# Redesigning a Minibinder for a Flavin-Nucleotide-Binding Protein, Substitution by Substitution

The target is a flavin-nucleotide-binding protein from the Bacteroidota/Chlorobiota group; the sequence shown may be one domain of it.

Target sequence: MLNEEVKKYIHKSVLCWLATTDTDNFPNVSPKEVFTYSEHNTLLIAHIASPQSIKNIKQNNKVCVSFVDVLVQKGYKLKGLAQVYEKTHSLFLEKAKPLLEIATERFPVLAVIEIDILKVEKIIAPSYWLYPETTTEIGQIESAKKSYRID

Starting minibinder: LPPLTEPEQLMFNRILANLREHDRAILQRLKNVETEEELREAQFDALDSIFENLPGIEVIDTGGMNPAEREVYESADLVLAHLSEYMKEYG

Structures and outcomes alike are computed here: a structure prediction model's score for the interface, not a laboratory assay, settles each verdict.

## N66L/Y73G

What happens when N66, in a binder loop, becomes leucine and Y73, in helix 4, becomes glycine? The pair comes out level with the starting design in the prediction, so the start remains the parent. N66 hydrogen-bonds to the target's Q140 and S143. L66 gives that up and rests against the target's Q73 and A144 instead. Y73 lies against the target's P126 and L130, while G73, with no side chain, has no lasting contact. Elsewhere, the binder's P7, P67 and E69 each pick up a new neighbor on the target, which may offset the losses.

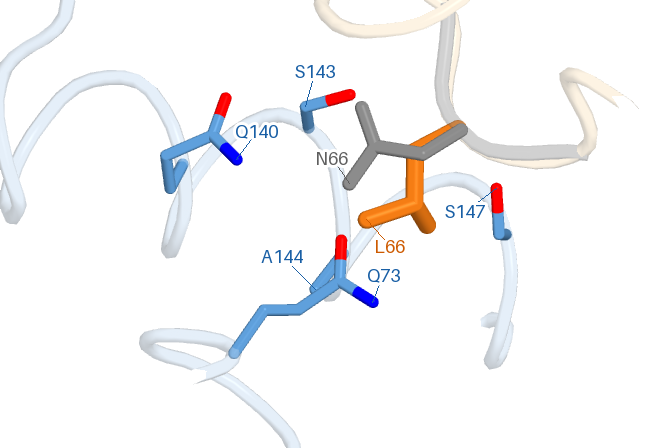
The N66L substitution, with the old side chain in gray, the new one in orange and the target's Q73, Q140, S143, A144 and S147 in blue. In every panel, a dashed line is a polar contact in that particular model; a bond that most other predictions lack is treated as absent in the text.

## E58W/P67T

Can E58, on the binder's strand, become tryptophan while P67, at helix 4, becomes threonine? This double substitution is predicted to bind far worse, and the parent is unchanged. E58 forms a salt bridge with the target's K77, although the target's E121, also negative, is close by. Its backbone also pairs with the target's K122 and I124. P67 has only light contact with the target's S143 and S147. The model gives no trustworthy placement for the variant, so its new contacts can't be read. A likely factor is charge: tryptophan has none to offer K77.

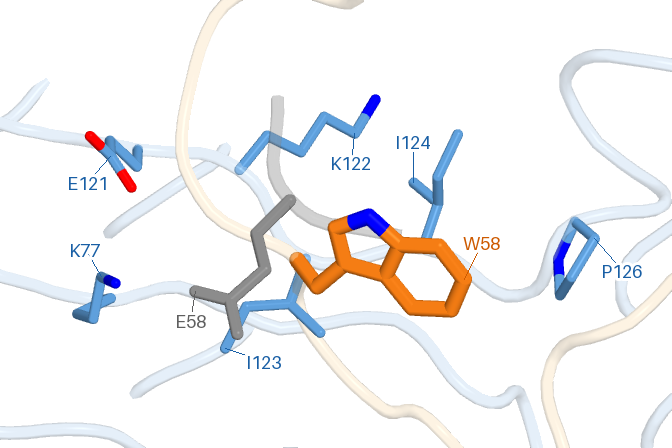
E58W laid onto the parent's pose, near the target's K77, E121, K122, I123, I124 and P126.

## P7L/S75N

What if P7, in helix 1, becomes leucine and S75, in helix 4, becomes asparagine? The variant comes out behind in the prediction, and the parent stays in place. P7 sits against the target's Y131 and E133, and S75 only grazes Y131. Once both are changed, the binding pose is too uncertain to interpret. The contacts don't explain the drop: leucine is nonpolar, as proline is, and S75 has little contact to lose.

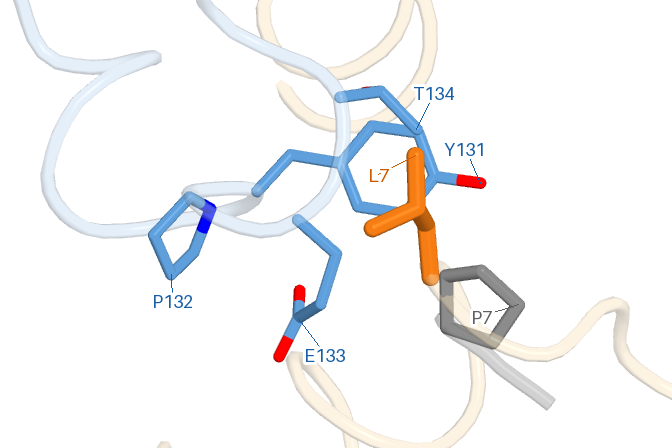
P7L laid onto the parent's pose, near the target's Y131, P132, E133 and T134.

## P7W/V59A

How does the same P7 fare as tryptophan, with V59 on the strand trimmed to alanine? Binding is predicted to weaken sharply, so neither substitution is kept. In the parent, P7 lies against the target's Y131 and E133, and V59 against the target's P126. The variant's own contacts are unknown, because the model isn't confident where it sits. Size may matter at both places, since tryptophan is much bulkier than proline and alanine offers P126 less surface than valine. The round can't say which change costs more.

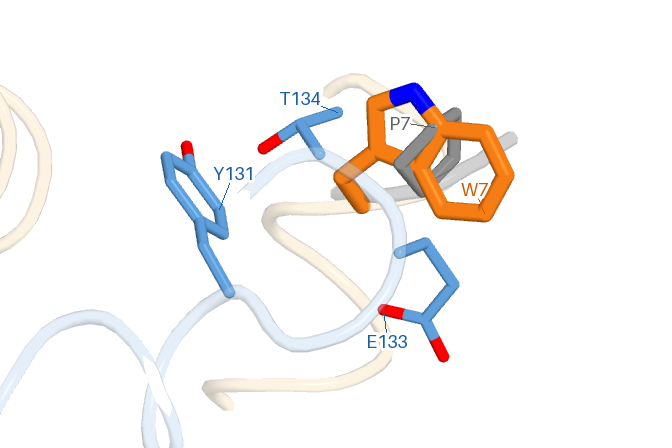
The P7W substitution, with the target's Y131, E133 and T134.

## G56M/E58Q

What does the interface make of methionine at G56, in the loop before the strand, together with glutamine at E58? The pair falls far behind in the prediction, and the parent carries on. G56 pairs backbone to backbone with the target's K122. E58 does the same with K122 and I124, and adds its salt bridge to the target's K77. No reliable pose emerges for the variant. Glutamine is close to glutamate in size but lacks its charge, so the lost attraction to K77 is a reasonable suspect, as it was with E58W. G56M could also contribute.

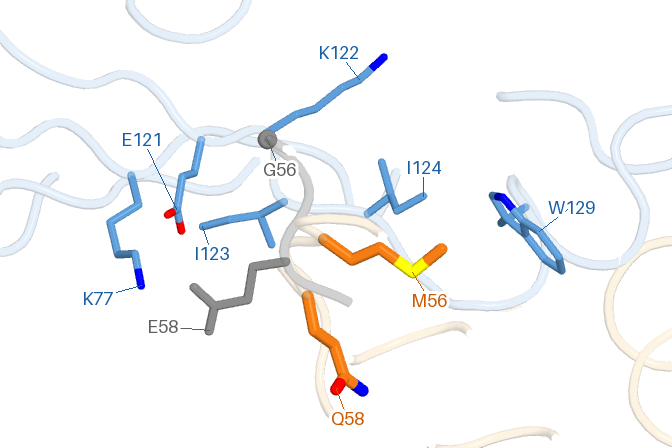
G56M and E58Q laid onto the parent's pose, near the target's K77, E121, K122, I123, I124 and W129.

## F51R/L54I

Can F51, in helix 3, become arginine while L54, in the loop that follows, becomes isoleucine? The variant is predicted to bind worse than the parent, which is retained. F51 nestles against the target's P126 and L130, but R51 finds no stable partner there. I54 still lies against the target's W129, much as L54 does. The binder's Y73 also loses its contact with L130, while P7 gains one with the target's T134. The likeliest reason is polarity: a charged arginine is a poor stand-in for an aromatic ring beside a proline and a leucine.

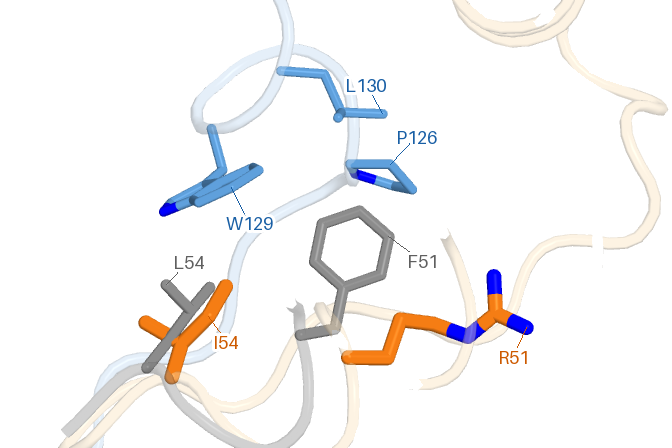
The F51R and L54I substitutions, with the target's P126, W129 and L130.

## R14F/A68T

What follows when R14, in helix 1, becomes phenylalanine and A68, in helix 4, becomes threonine? Predicted binding drops by a large margin, and the parent holds its place. R14 is busy: it lies against the target's W129 and P132, hydrogen-bonds to the backbone of L130 and forms a salt bridge with E133. A68 contributes a hydrogen bond from its own backbone to the target's S143. The altered interface can't be modelled with confidence. Phenylalanine carries no positive charge to pair with E133, which may account for part of the loss.

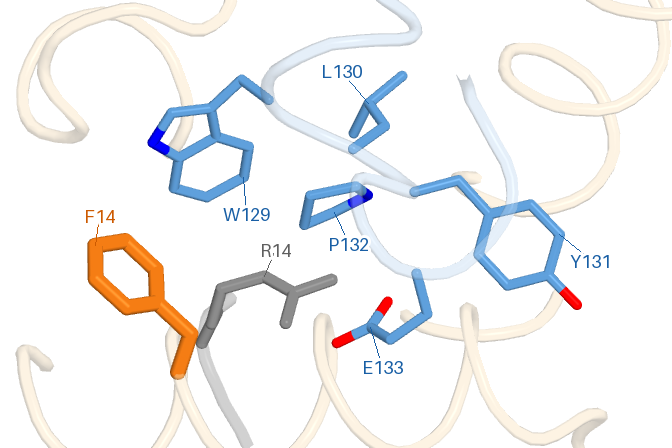
R14F laid onto the parent's pose, near the target's W129, L130, Y131, P132 and E133.

## N66G/A68T

How does A68T behave when its partner is glycine at N66? This time there is no real change in the prediction, and the parent stays as it is. N66 loses its side-chain hydrogen bonds to the target's Q140 and S143, but the backbone of G66 now bonds to the target's S147. T68 keeps the backbone hydrogen bond to S143 that A68 made. The backbone of M65 lets go of S147, Y73 loses L130, and P67 settles against S143. Since the T68 backbone bond survives, a tentative reading is that A68T is mild, which points to R14F as the costlier half of the previous pair.

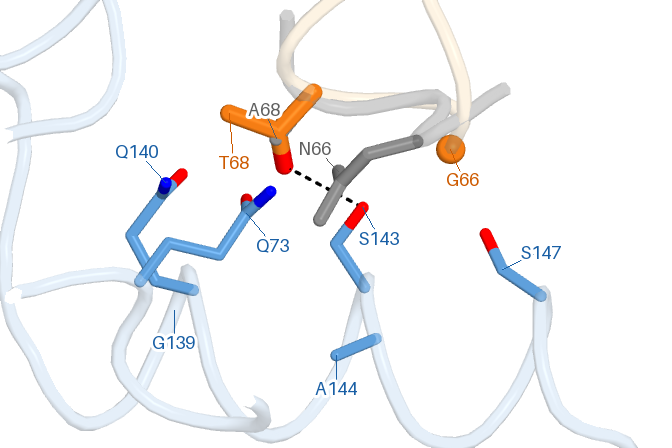
The N66G and A68T substitutions, with the target's Q73, G139, Q140, S143, A144 and S147.

## L10Q/E69K

Can L10, in helix 1, become glutamine while E69, in helix 4, switches from a negative to a positive charge as lysine? The prediction puts the variant about even with the parent, which is not replaced. L10 rests against the target's E133, whereas Q10 has only slight contact with it. E69 hydrogen-bonds to the target's S127 and Q140; K69 gives up those bonds and only brushes Q73 and S143. In exchange, R14 bonds to the backbone of the target's W129, and N66 bonds to S147 and to the backbone of S143. These new polar contacts may balance the losses.

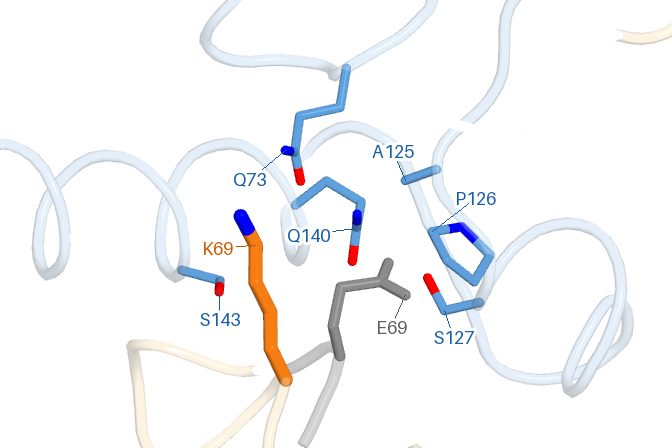
The E69K substitution, with the target's Q73, A125, P126, S127, Q140 and S143.

## E8W/M11W

What do two tryptophans do in helix 1, at E8 and M11? They are predicted to weaken binding greatly, and the parent stands. E8 lies against the target's Y131, and M11 against both L130 and Y131. The model can't place the variant with any certainty, so the new contacts remain unknown. Bulk is a plausible problem, because tryptophan is larger than either residue it replaces. The round doesn't show which of the two matters more.

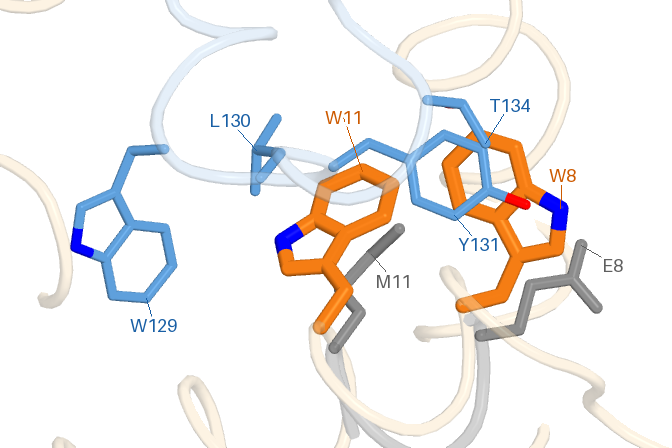
E8W and M11W laid onto the parent's pose, near the target's W129, L130, Y131 and T134.

## L47P/F51I

What if F51 becomes isoleucine, with proline replacing L47 in the same helix? The pair lands far behind in the prediction, leaving the parent as before. F51 lies against the target's P126 and L130, while L47 has only faint contact with L130. No dependable pose is available for the variant. Isoleucine is nonpolar, as phenylalanine is, but it is smaller and has no ring, so it may fill this spot less well. L47P's share can't be separated out.

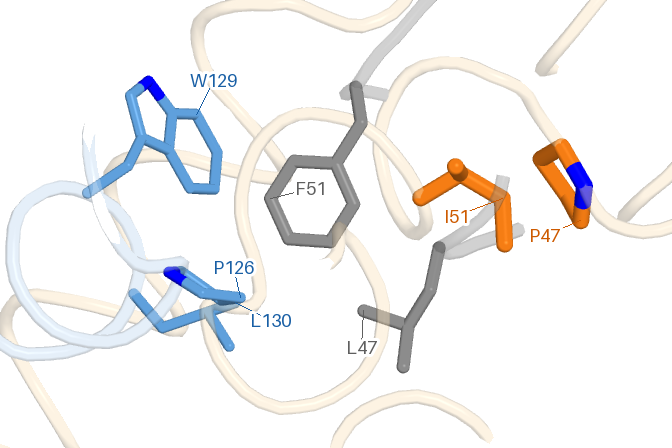
F51I and L47P laid onto the parent's pose, near the target's P126, W129 and L130.

## M65K/P67E

What changes when M65, in the loop before helix 4, becomes lysine and P67 becomes glutamate? The variant comes out ahead in the prediction and becomes the new parent. The backbone of M65 hydrogen-bonds to the target's S147, and K65 keeps only a light touch there. P67 does little in the old parent, but E67 forms a salt bridge with the target's K146, and its backbone bonds to S143. Opposite charges meeting at K146 are the likely benefit, though the two substitutions arrive together.

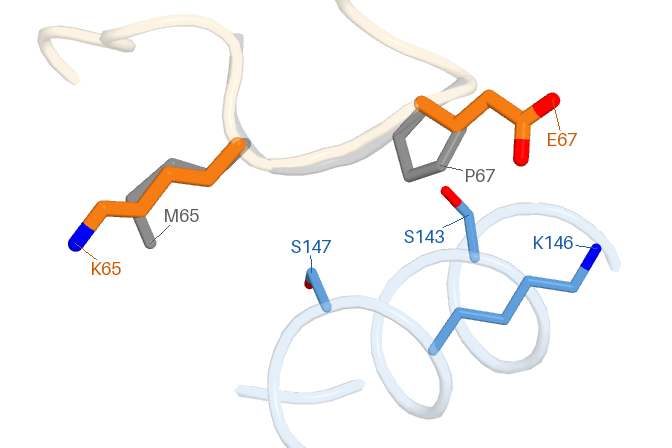
The P67E and M65K substitutions, with the target's S143, K146 and S147.

## L10A/E69L

With K65 and E67 in place, how do alanine at L10 and leucine at E69 fare? The pair is predicted to bind much worse, and it isn't carried forward. L10 lies against the target's E133, and E69 hydrogen-bonds to S127 and Q140. The variant's pose is too unsure to show what replaces them. Leucine can't make E69's side-chain hydrogen bonds. Lysine loses them too, at little predicted cost, but it stays polar, so a nonpolar side chain may be what suits this spot badly. The shorter side chain at position 10 could also be to blame.

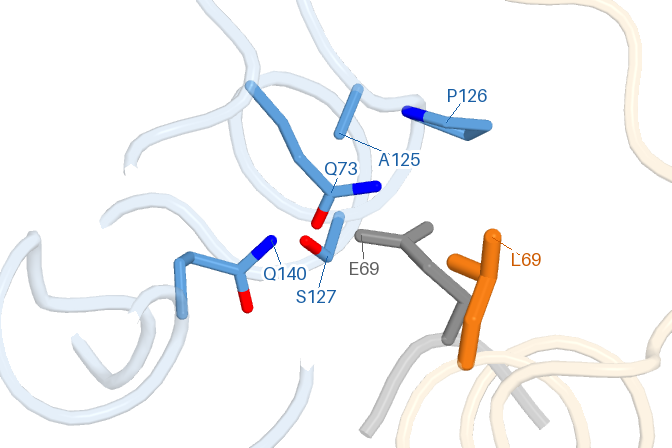
The E69L substitution, with the target's Q73, A125, P126, S127 and Q140.

## E67D/Y73F

Does it matter if E67 is shortened to aspartate and Y73 loses its hydroxyl by becoming phenylalanine? Hardly, according to the prediction: the variant matches the parent, which is kept. D67 retains the backbone hydrogen bond to the target's S143, but the salt bridge with K146 is no longer seen. F73 rests against the target's P126 and L130 just as Y73 does, presumably because the aromatic ring is still there.

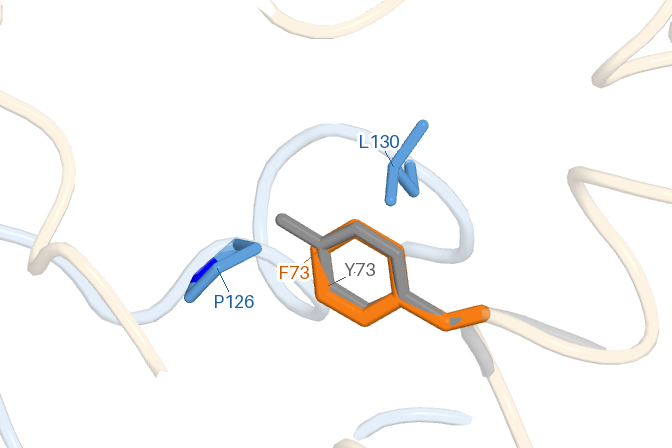
The Y73F substitution, with the target's P126 and L130.

## E8I/V72A

What happens when E8 becomes isoleucine and V72, in helix 4, is cut back to alanine? The double substitution is predicted to strengthen binding, and it becomes the parent. In the design it replaces, E8 only skims the target's Y131, and I8 does no more. V72 touches the target's S127, L130 and Y131, while A72 keeps only S127. The binder's N18 gains contact with the target's W129. These contacts don't really explain the improvement, since position 72 loses more than it gains.

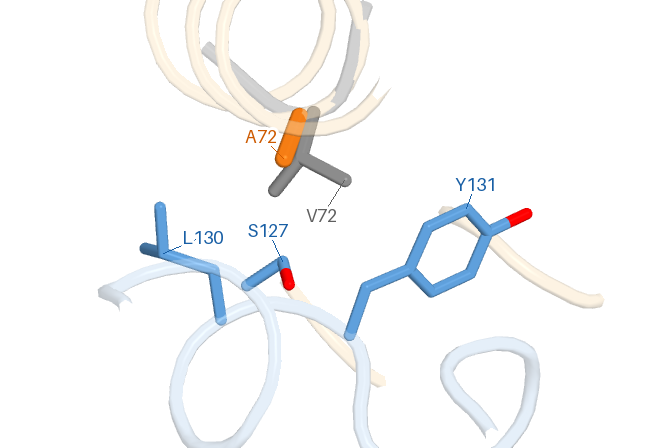
The V72A substitution, with the target's S127, L130 and Y131.

## K65M/E67P

What if positions 65 and 67 return to methionine and proline, now alongside I8 and A72? The variant comes out far behind in the prediction, so K65 and E67 stay. In the parent, E67 forms a salt bridge with the target's K146, and its backbone bonds to S147; K65 has slight contact with S147 and Y148. With both reversed, the model offers no firm pose. Proline has no charge to pair with K146, which fits the earlier gain, but again the two positions move together.

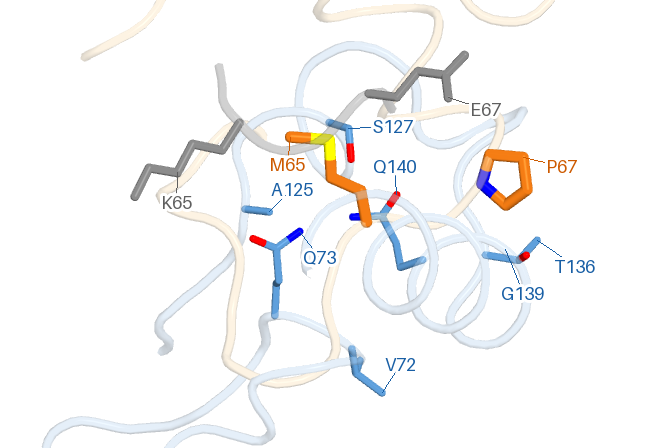
E67P and K65M laid onto the parent's pose, near the target's V72, Q73, A125, S127, T136, G139 and Q140.

## The final design

The overall best is the parent from that last round. It differs from the start by E8I, M65K, P67E and V72A, and is predicted to bind far better.

Final minibinder: LPPLTEPIQLMFNRILANLREHDRAILQRLKNVETEEELREAQFDALDSIFENLPGIEVIDTGGKNEAEREAYESADLVLAHLSEYMKEYG

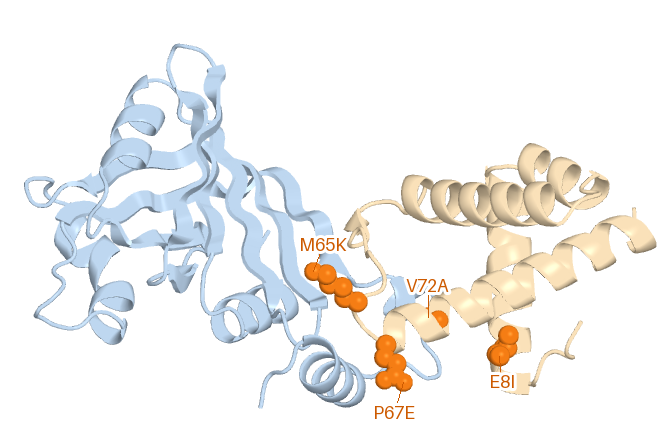
The whole final complex, with the target in pale blue, the binder in pale orange and the side chains that differ from the start as orange spheres.

## What this target wants from a binder

The predictions favor a nonpolar core around the target's P126, W129, L130 and Y131. Position 51 appears to want a large aromatic side chain: both arginine and isoleucine fall behind there, each with a partner. M11, I50 and L54 also supply nonpolar contact, and isoleucine keeps L54's contact with W129. Proline remains the best choice seen at position 7, where leucine and tryptophan both sit in losing pairs.

Charge matters around that core. The predictions favor a negative side chain at position 58, facing the target's K77, and arginine at position 14, facing E133. Near K146, a lysine at 65 with a glutamate at 67 is favored as a pair. Aspartate at 67 does about as well, so the salt bridge seen with glutamate may not be the whole story.

Other positions look more forgiving. N66 accepts leucine or glycine, and Y73 accepts phenylalanine or even glycine, with little predicted change in the pairs tried. Position 69 tolerates lysine, but leucine there belongs to a pair that falls far behind, so a polar side chain is the safer choice. Alanine at 72 arrives with a gain, shared with E8I, that the contacts leave unexplained.

What the predictions advise against is tryptophan in helix 1, loss of charge at 58 or 14, and a charged side chain in place of F51. Most of these substitutions were tested in pairs, so each lesson about a single position is a lead to follow, not a settled rule.